The surface that this binder covers on arsenate reductase (glutaredoxin) from Bacteroidota is formed by the start of a helix and several neighboring loops. It is rich in arginine and lysine, with small polar side chains among them and a pair of prolines to one side. The binder is a 72-residue miniprotein that lays two helices across it. All structures and binding effects described here come from computation, not from experiment.

Target sequence: MTTIYHNPRCSKSRQCLAILEEKKEDLEIIKYLETPITEKKLTEIITLLGIKPIDLVRKNEAIWKQEFKNKDLTDSELIRIMCENPKLIERPIVIKNKKGIIGRPPENVIQIL

Starting binder sequence: RTVPPIVIYYMVEIRMLKIEARDLRRKLRLARRAGDAAAAERAREELIEALDEIPEDIDDYHSEVRKARAAQ

Computed backbone of the complex, before any changes:
């Protein structure tokens, strides 16, 4: 089973989903803007991605620039902030067999299939 | 002196997003003229997403260009 954390209005997310469908993957599609990711689950995801929480933050978002950009935030604070403000989470995220990747560019997902 | 494929991807993607934004602006104008509030709201939301992606992709494009130059 392959899980995609999907934003249907994001072009990279749509392109990545199309690749997974073409590869005939067994898909779980999570629209994370509608179905909130828990702090426990997001921590798990970041571990599988092999990145720091700050690297998952979309830093061009207005709320990031206005509220959080110049603060000394811990990893746990960053995870909470992303869960409370799901627009801050970089997308798409694809998880398969305890491996994770961000589909930017979308063909990166092939690396974990 | 070849341009890395990821730089080309972002160049093309940025162009495609700008075309999409233009088409969405037109769709929004037409929906408003027709008094179709649901279509206007959908077009507006899609436009906002496209406009948000463009600066992200421009930042990524510049980052990849800088990485390619540093590797010389």
């Amino acid at each position: 089973m392959t899980t995609i954390y999907h934003n249907p209005r994001c072009s990279k997310s749509r392109q990545c989903l199309a690749i997974l469908e073409e590869k005939k993957e067994d898909l779980e599609i999570i629209k994370y803007l509608e179905t909130p990711i828990t702090e426990k689950k997001l921590t798990e995801i970041i571990t599988l991605l092999g990145i720091k929480p700050i690297d998952l933050v979309r830093k061009n978002e207005a709320i990031w620039k206005q509220e959080f950009k110049n603060k000394d935030l811990t990893d746990s604070e960053l995870i909470r902030i992303m869960c409370e403000n799901p627009k801050l989470i970089e997308r798409p995220i694809v998880i398969k067999n305890k491996k994770g990747i961000i589909g930017r560019p979308p063909e990166n997902v092939i690396q974990i299939l | 002196r070849t341009v890395p494929p990821i730089v080309i991807y972002y160049m093309v993607e940025i162009r495609m997003l700008k075309i999409e934004a233009r088409d969405l602006r037109r769709k929004l104008r037409l929906a408003r003229r027709a008094g179709d509030a649901a279509a206007a709201e959908r077009a507006r939301e899609e436009l906002i997403e496209a406009l948000d992606e463009i600066p992200e992709d421009i930042d990524d494009y510049h980052s990849e260009v800088r990485k390619a130059r540093a590797a010389q």

In the starting design, which is the first lead, helix 1 reaches the target's Ser11, Lys12, Arg14, Gln15, Pro105 and Pro106. Helix 2 presents a row of acidic side chains to the target's Arg9, Lys12, Arg58, Arg91 and Arg104. Every mutation is made in the binder, and each mutant is compared with the current lead.

The first mutant has arginine in place of Glu45, on helix 2, and is a poorer predicted binder. Glu45 lies against the target's Arg9 and forms a salt bridge with it. The mutant has no reliable modelled position, but exchanging an attractive charge pair for a repulsive one is a likely cause.

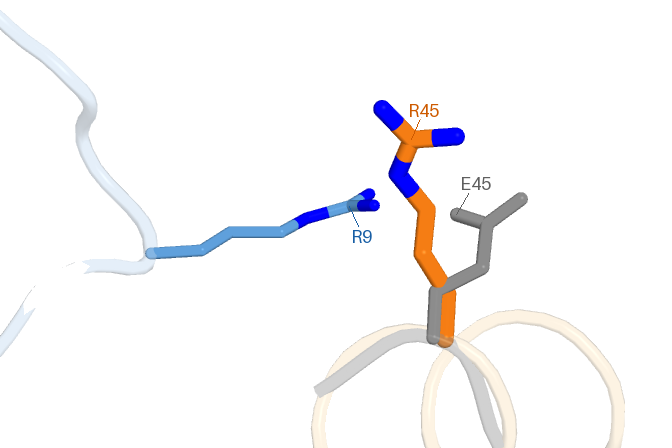
Arginine (orange) in place of Glu45 (gray), overlaid on the earlier design's pose beside the target's Arg9 (blue). Dashes in these pictures mark polar contacts in a single prediction; the text goes by what most predictions agree on, which may be fewer bonds.

With phenylalanine in place of Tyr9 and arginine in place of Glu53, the design is predicted to bind far more weakly. Tyr9, on helix 1, rests on the two target prolines and hydrogen-bonds to the target's Gln15. Glu53, on helix 2, fits against target residues Cys10 and Ser11, hydrogen-bonds to the backbone and side chain of Ser11, and pairs with Lys12. The mutant cannot be placed with confidence, and the lost hydroxyl and reversed charge may both contribute.

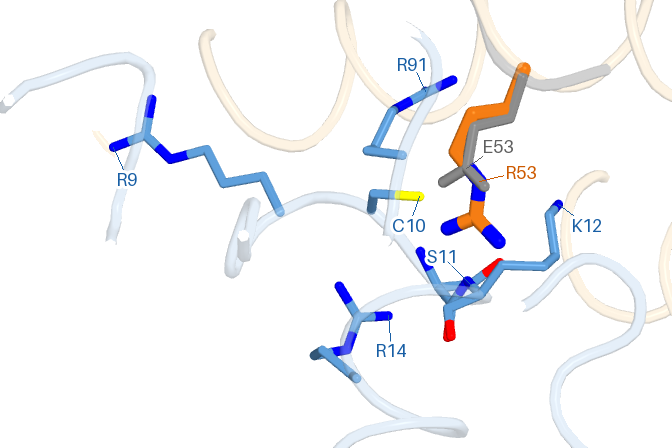
Arginine in place of Glu53, overlaid on the earlier pose near the target's Cys10, Ser11 and Lys12.

Histidine in place of Tyr9 makes the modelled interface deteriorate sharply. No dependable pose emerges. The smaller, more polar ring probably cannot both cover the target's prolines and reach its Gln15.

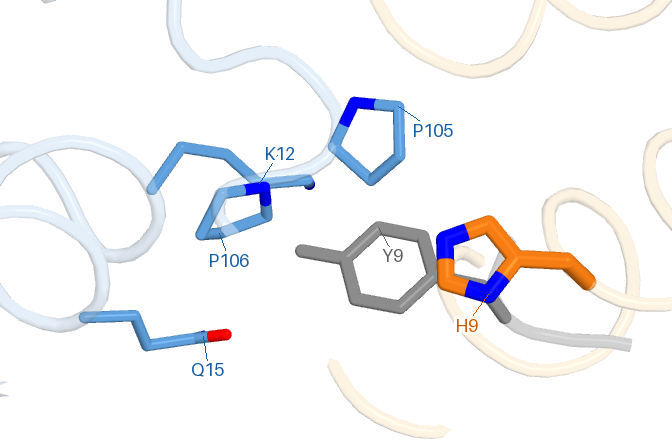
Histidine in place of Tyr9, with the target's Lys12, Gln15, Pro105 and Pro106.

Lysine in place of Glu53, together with isoleucine in place of Pro55, gives a much poorer predicted binder. Pro55, on helix 2, only grazes the target's Asn60, so suspicion falls on the positive charge brought near the target's Lys12. The pose is uncertain, however, and neither mutation is tested alone.

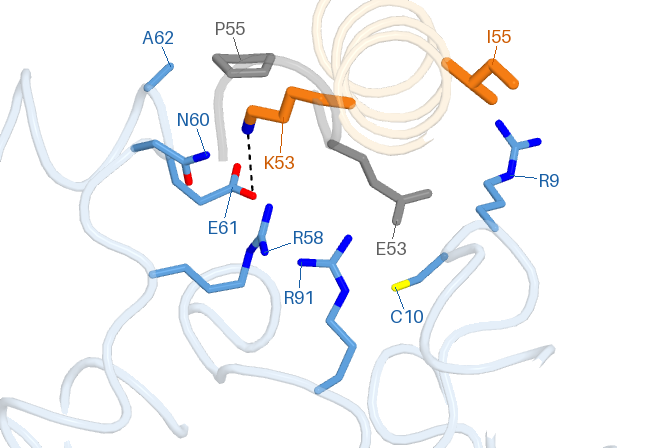
Lysine in place of Glu53 and isoleucine in place of Pro55, with target residues including Cys10, Arg58 and Asn60.

A mutant with isoleucine in place of Tyr10 and histidine in place of Leu17 is predicted to bind much more weakly. Both positions lie on helix 1, where Tyr10 brushes the target's Arg104 and Pro105, and Leu17 its Ser11 and Lys12. Such light contacts do not explain so large a loss, and the mutant offers no trustworthy pose to inspect.

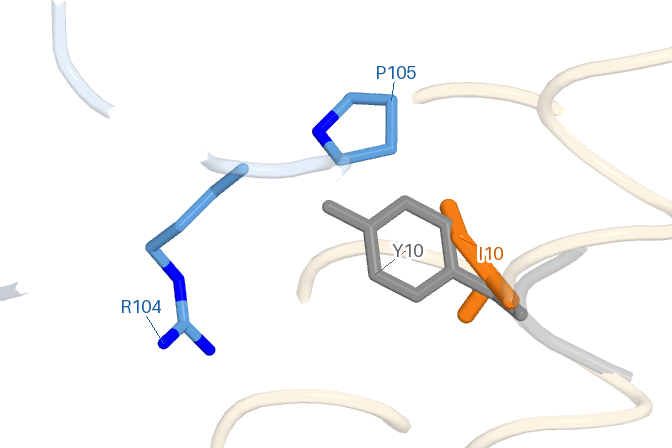
Isoleucine in place of Tyr10, overlaid on the earlier pose beside the target's Arg104 and Pro105.

With serine in place of Glu46, on helix 2, the modelled interface improves greatly, and this mutant becomes the current lead. Glu46 has no consistent partner, and the serine only just reaches the target's Arg9. Nearby, however, the binder's Glu49 gains a hydrogen bond to the target's Asn7 and packing against its Cys10, while Glu53 gives up its bond to the side chain of target Ser11. The smaller residue may let this stretch of helix settle more favorably.

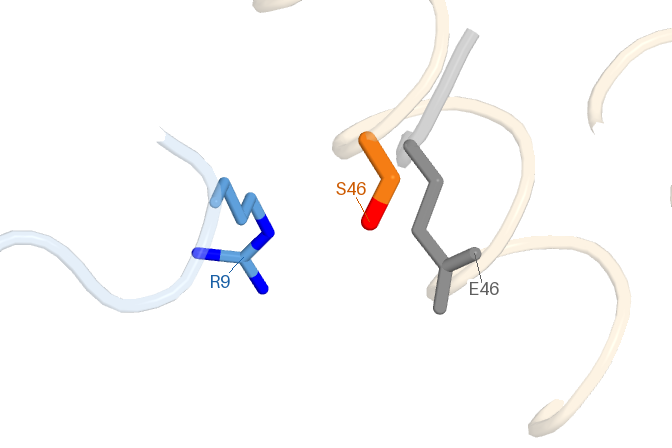
Serine in place of Glu46, beside the target's Arg9.

Tyrosine in place of Glu13 yields a far poorer predicted binder. From helix 1, Glu13 hydrogen-bonds to the target's Ser11 and Gln15 and lies along its Lys12 in a salt bridge. The mutant finds no well-defined position, plausibly because a bulky ring cannot fit this polar network.

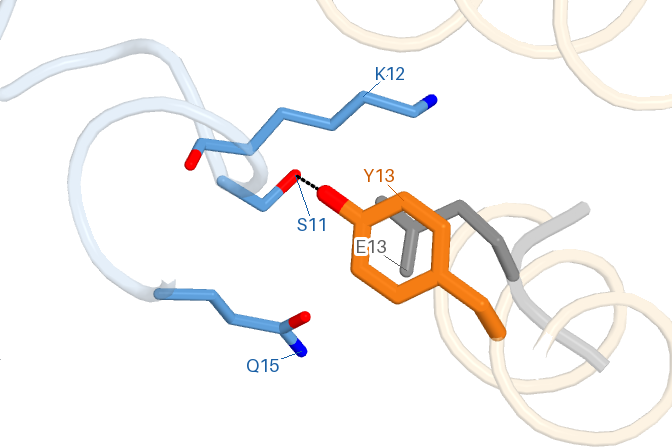
Tyrosine in place of Glu13, with the target's Ser11, Lys12 and Gln15.

Lysine in place of Tyr9, combined with glutamate in place of Asp59, makes the modelled interface deteriorate severely. Lysine removes the ring from the target's prolines and adds positive charge near its Lys12. The longer acid on helix 2 may also disturb the hydrogen bond from Asp59 to the target's Asn60. The pose is unresolved, and either mutation could contribute.

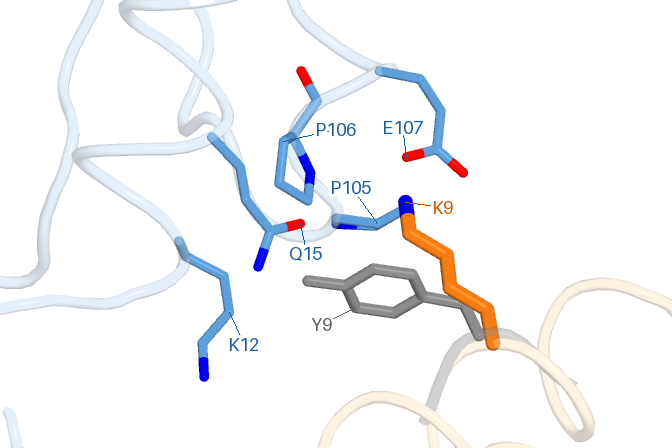
Lysine in place of Tyr9, overlaid on the earlier pose near the target's Lys12, Gln15, Pro105 and Pro106.

With tyrosine in place of both Glu49 and Glu53, the design is predicted to bind far more weakly. These acids sit a helical turn apart around the target's Cys10 and pair with its Arg91 and Lys12, respectively. Two large neutral rings cannot keep those salt bridges and may crowd the site, although the model settles on no clear arrangement.

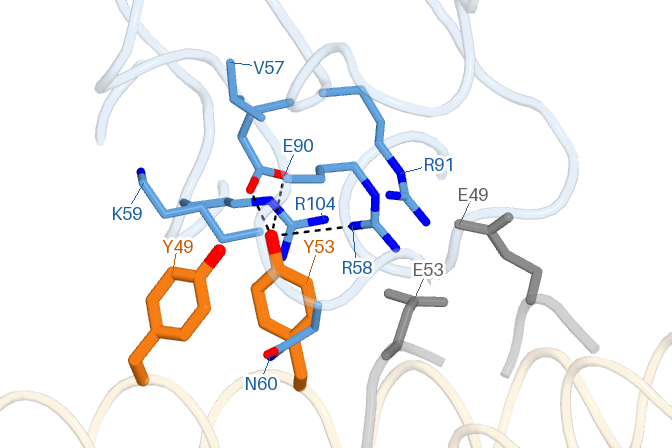
Tyrosines in place of Glu49 and Glu53, with target residues including Arg58, Arg91 and Arg104.

Asparagine in place of Glu53 gives a much poorer predicted binder, with no reliable pose. This single mutation shows that polarity alone is not enough here. The position probably needs glutamate's reach to the backbone of target Ser11, its charge opposite target Lys12, or both. Carboxylates generally suit the start of a helix, where backbone NH groups are exposed.

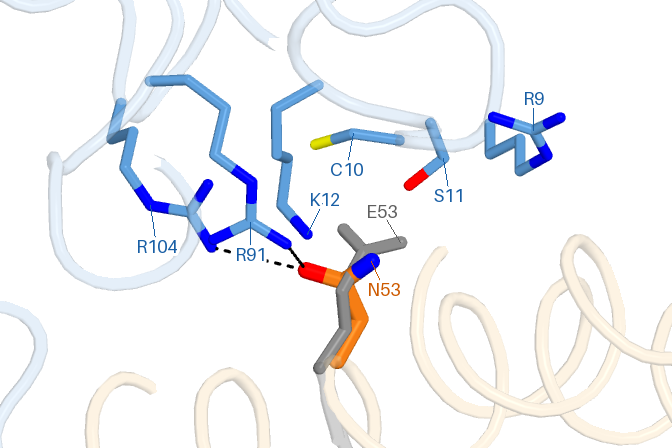
Asparagine in place of Glu53, with the target's Cys10, Ser11, Lys12 and nearby arginines.

Glutamate in place of Asp60 leaves predicted binding about the same, and the current lead stays. Asp60, on helix 2, makes only glancing contact with the target's Arg104, and the glutamate has no lasting partner. Preserving the charge at a peripheral position apparently changes little.

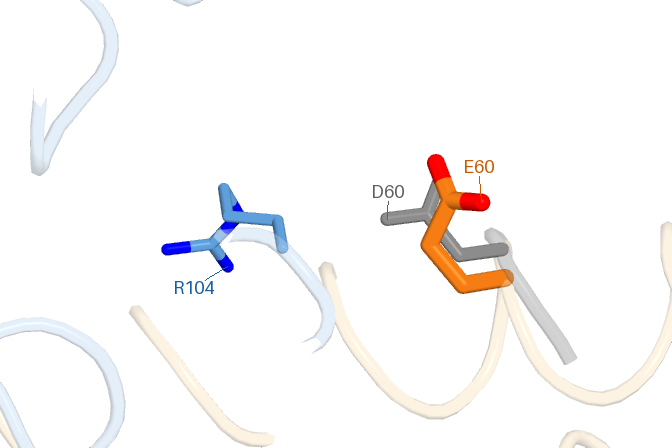
Glutamate in place of Asp60, near the target's Arg104.

With threonine in place of Tyr9 and tyrosine in place of Glu56, the modelled interface deteriorates greatly. Glu56, on helix 2, bridges the target's Arg58 and Arg91, although it also lies near the target's acidic Glu61. The mutant's placement is uncertain, but it lacks that bridging charge, and threonine is probably too short to stand in for Tyr9.

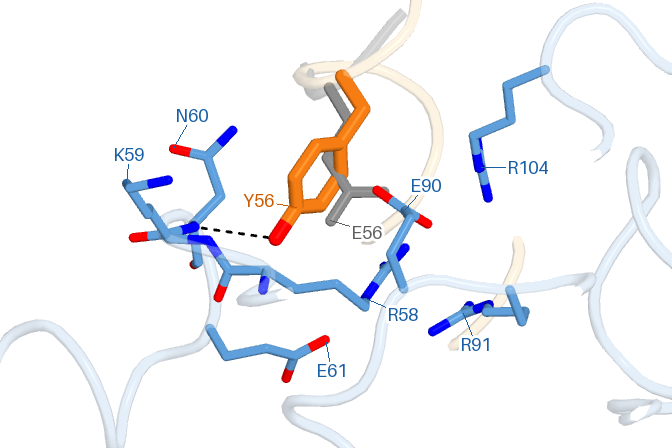
Tyrosine in place of Glu56, with target residues including Arg58, Glu61, Glu90 and Arg91.

A mutant with tryptophan in place of Tyr9, again with tyrosine in place of Glu56, is predicted to bind much more weakly. Trp9 lies against the target's Lys12 and both prolines but makes no hydrogen bond to its Gln15. Tyr56 trades its salt bridges for packing against target Arg58 and Asn60 and hydrogen bonds to target Asn60 and Glu61. Meanwhile, Glu53 loses the target's Cys10 and Ser11 backbone and pairs with its Arg58, Arg91 and Arg104. The new contacts apparently do not compensate for those they displace.

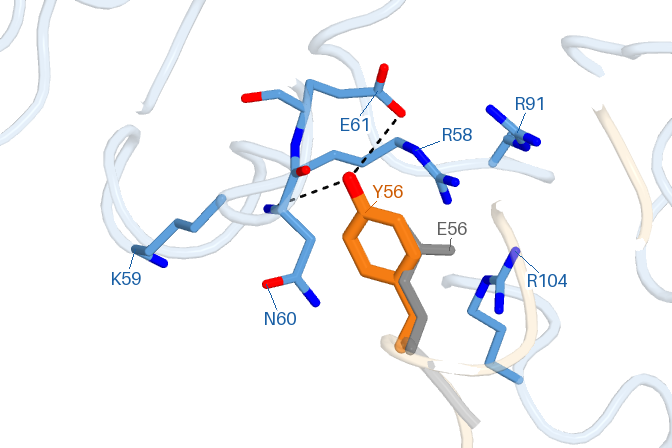
Tyrosine in place of Glu56, with target residues including Arg58, Asn60 and Glu61.

Valine in place of Ile6, together with serine in place of Asp52, gives a better predicted binder, and both mutations pass into the current lead. On helix 1, Val6 keeps isoleucine's contact with the target's Pro105, and Tyr9 gains packing against its Gln15. On helix 2, Ser52 removes a negative charge close to the target's Glu61 and hydrogen-bonds to its Arg58. Relief of repulsion is a reasonable explanation, though the valine may share the credit.

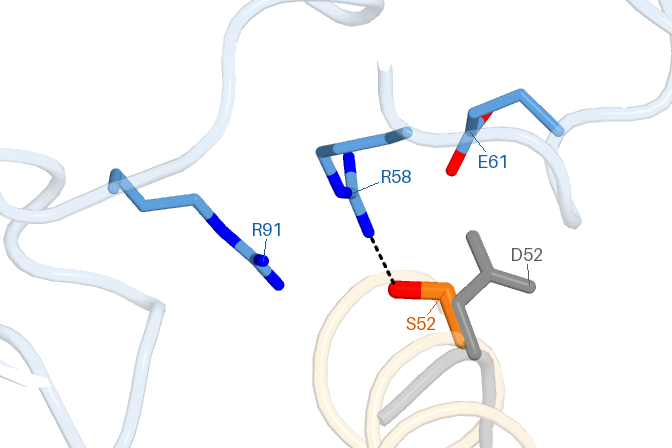
Serine in place of Asp52, with the target's Arg58, Glu61 and Arg91.

Tryptophan in place of Val6 and tyrosine in place of Asp57 make the modelled interface deteriorate steeply. Asp57, on helix 2, forms salt bridges with the target's Lys12 and Arg104 that tyrosine cannot, and tryptophan may be too large beside the target's Pro105. No convincing pose is available to check either idea.

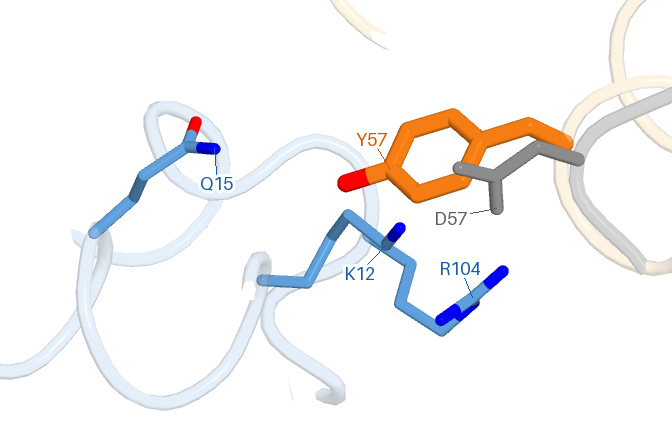
Tyrosine in place of Asp57, overlaid on the earlier pose near the target's Lys12, Gln15 and Arg104.

With methionine in place of Tyr9, the design is a far poorer predicted binder and has no settled pose. In the current lead, Tyr9 touches the target's Lys12, Gln15 and both prolines. Methionine is hydrophobic but offers neither a flat ring nor a hydroxyl for target Gln15, which suggests that nonpolar bulk is insufficient.

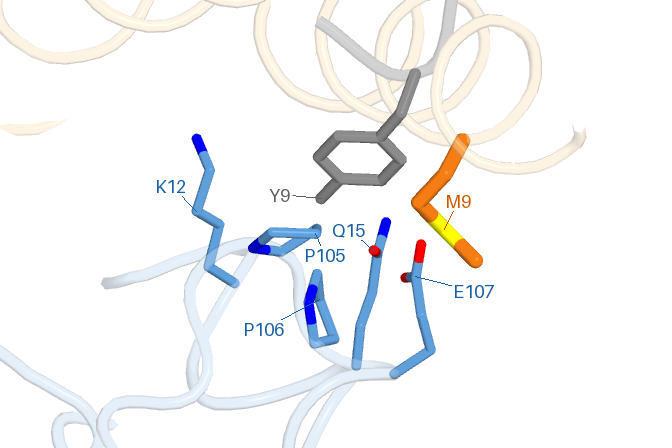
Methionine in place of Tyr9, with the target's Lys12, Gln15, Pro105 and Pro106.

Glutamine in place of Glu13 leaves predicted binding essentially unchanged and is not carried forward. The amide keeps the hydrogen bonds to the target's Ser11 and Gln15 but loses the packing and salt bridge with its Lys12, while Glu53 regains a bond to the side chain of target Ser11. Taken with the tyrosine result, this suggests that shape and hydrogen bonding matter more than charge at position 13.

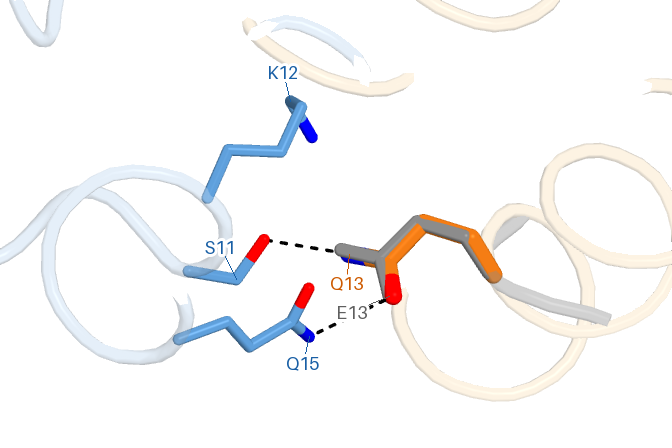
Glutamine in place of Glu13, with the target's Ser11, Lys12 and Gln15.

A mutant with aspartate in place of Arg42 and leucine in place of Glu45 is predicted to bind more tightly and becomes the current lead. Both helix 2 positions face the target's Arg9. Arg42 scarcely meets it, whereas Asp42 forms a salt bridge and, through its own backbone, a hydrogen bond. Glu45 has only a packing contact with that arginine by this stage, and leucine preserves it. The new charge pair probably helps, but its effect is not isolated.

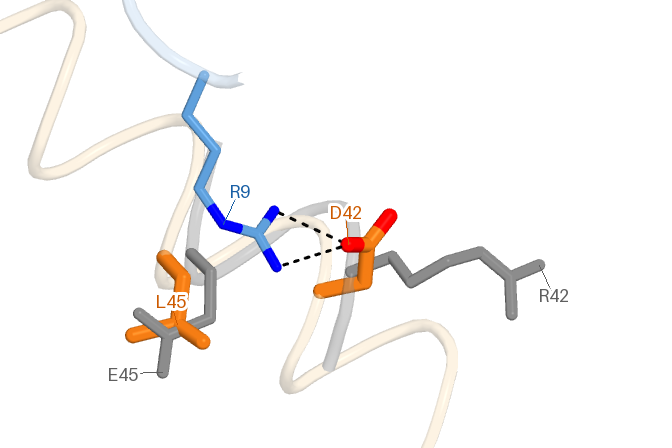
Aspartate in place of Arg42 and leucine in place of Glu45, beside the target's Arg9.

Tyrosine in place of both Glu49 and Asp57 gives a much poorer predicted binder. Tyr49 keeps the contacts with target Asn7, Arg9 and Cys10, but the salt bridge to target Arg91 becomes a hydrogen bond. Tyr57 lies against the target's Lys12 and bonds to its backbone, without the salt bridges to Lys12 and Arg104. Glu53 picks up target Arg91, yet it and Glu13 lose some packing, and Ser52 loses its bond to target Arg58. Neutral rings seem to be poor substitutes for this pair of acids.

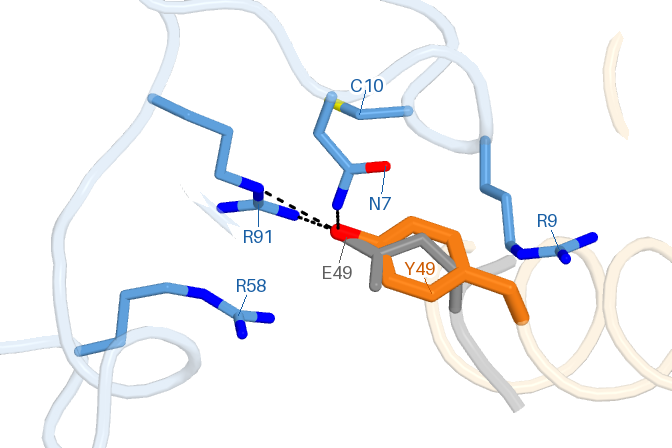
Tyrosine in place of Glu49, with the target's Asn7, Arg9, Cys10, Arg58 and Arg91.

The best design overall carries Val6, Asp42, Leu45, Ser46 and Ser52. It is predicted to bind far more tightly than the starting design, and its interface is modelled with confidence.

Final binder sequence: RTVPPVVIYYMVEIRMLKIEARDLRRKLRLARRAGDAAAAEDARLSLIEALSEIPEDIDDYHSEVRKARAAQ

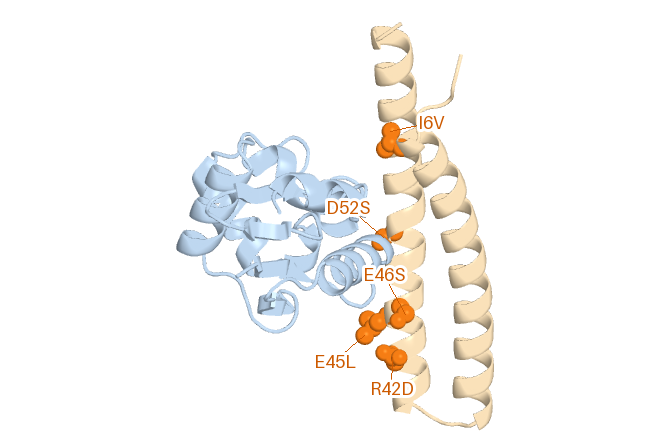
The final complex, with the target in pale blue, the binder in pale orange and the side chains that differ from the start as orange spheres.

Against this target, the predictions favor a binder with one helix for packing and hydrogen bonding and another for charge pairing. On helix 1, position 9 is best served by tyrosine, which covers the target's Pro105 and Pro106 while bonding to its Gln15. A modest aliphatic residue suits position 6, and either glutamate or glutamine at position 13 links the target's Ser11 and Gln15. Tyr10 and Leu17 are worth keeping, since replacing them together is costly.

On helix 2, the predictions favor glutamate at position 53, against the target's Cys10, Ser11 and Lys12. Acids at 49, 56 and 57 meet the surrounding basic residues, although the evidence for them comes from paired mutations. More negative charge is not always preferred: serine does better at 46, and the best design also has serine at 52, near the target's Glu61. The target's Arg9 is well matched by aspartate at 42 together with leucine at 45. The changes to avoid are positive charges facing this basic surface, aromatic rings in place of the interface acids, and the loss of Tyr9.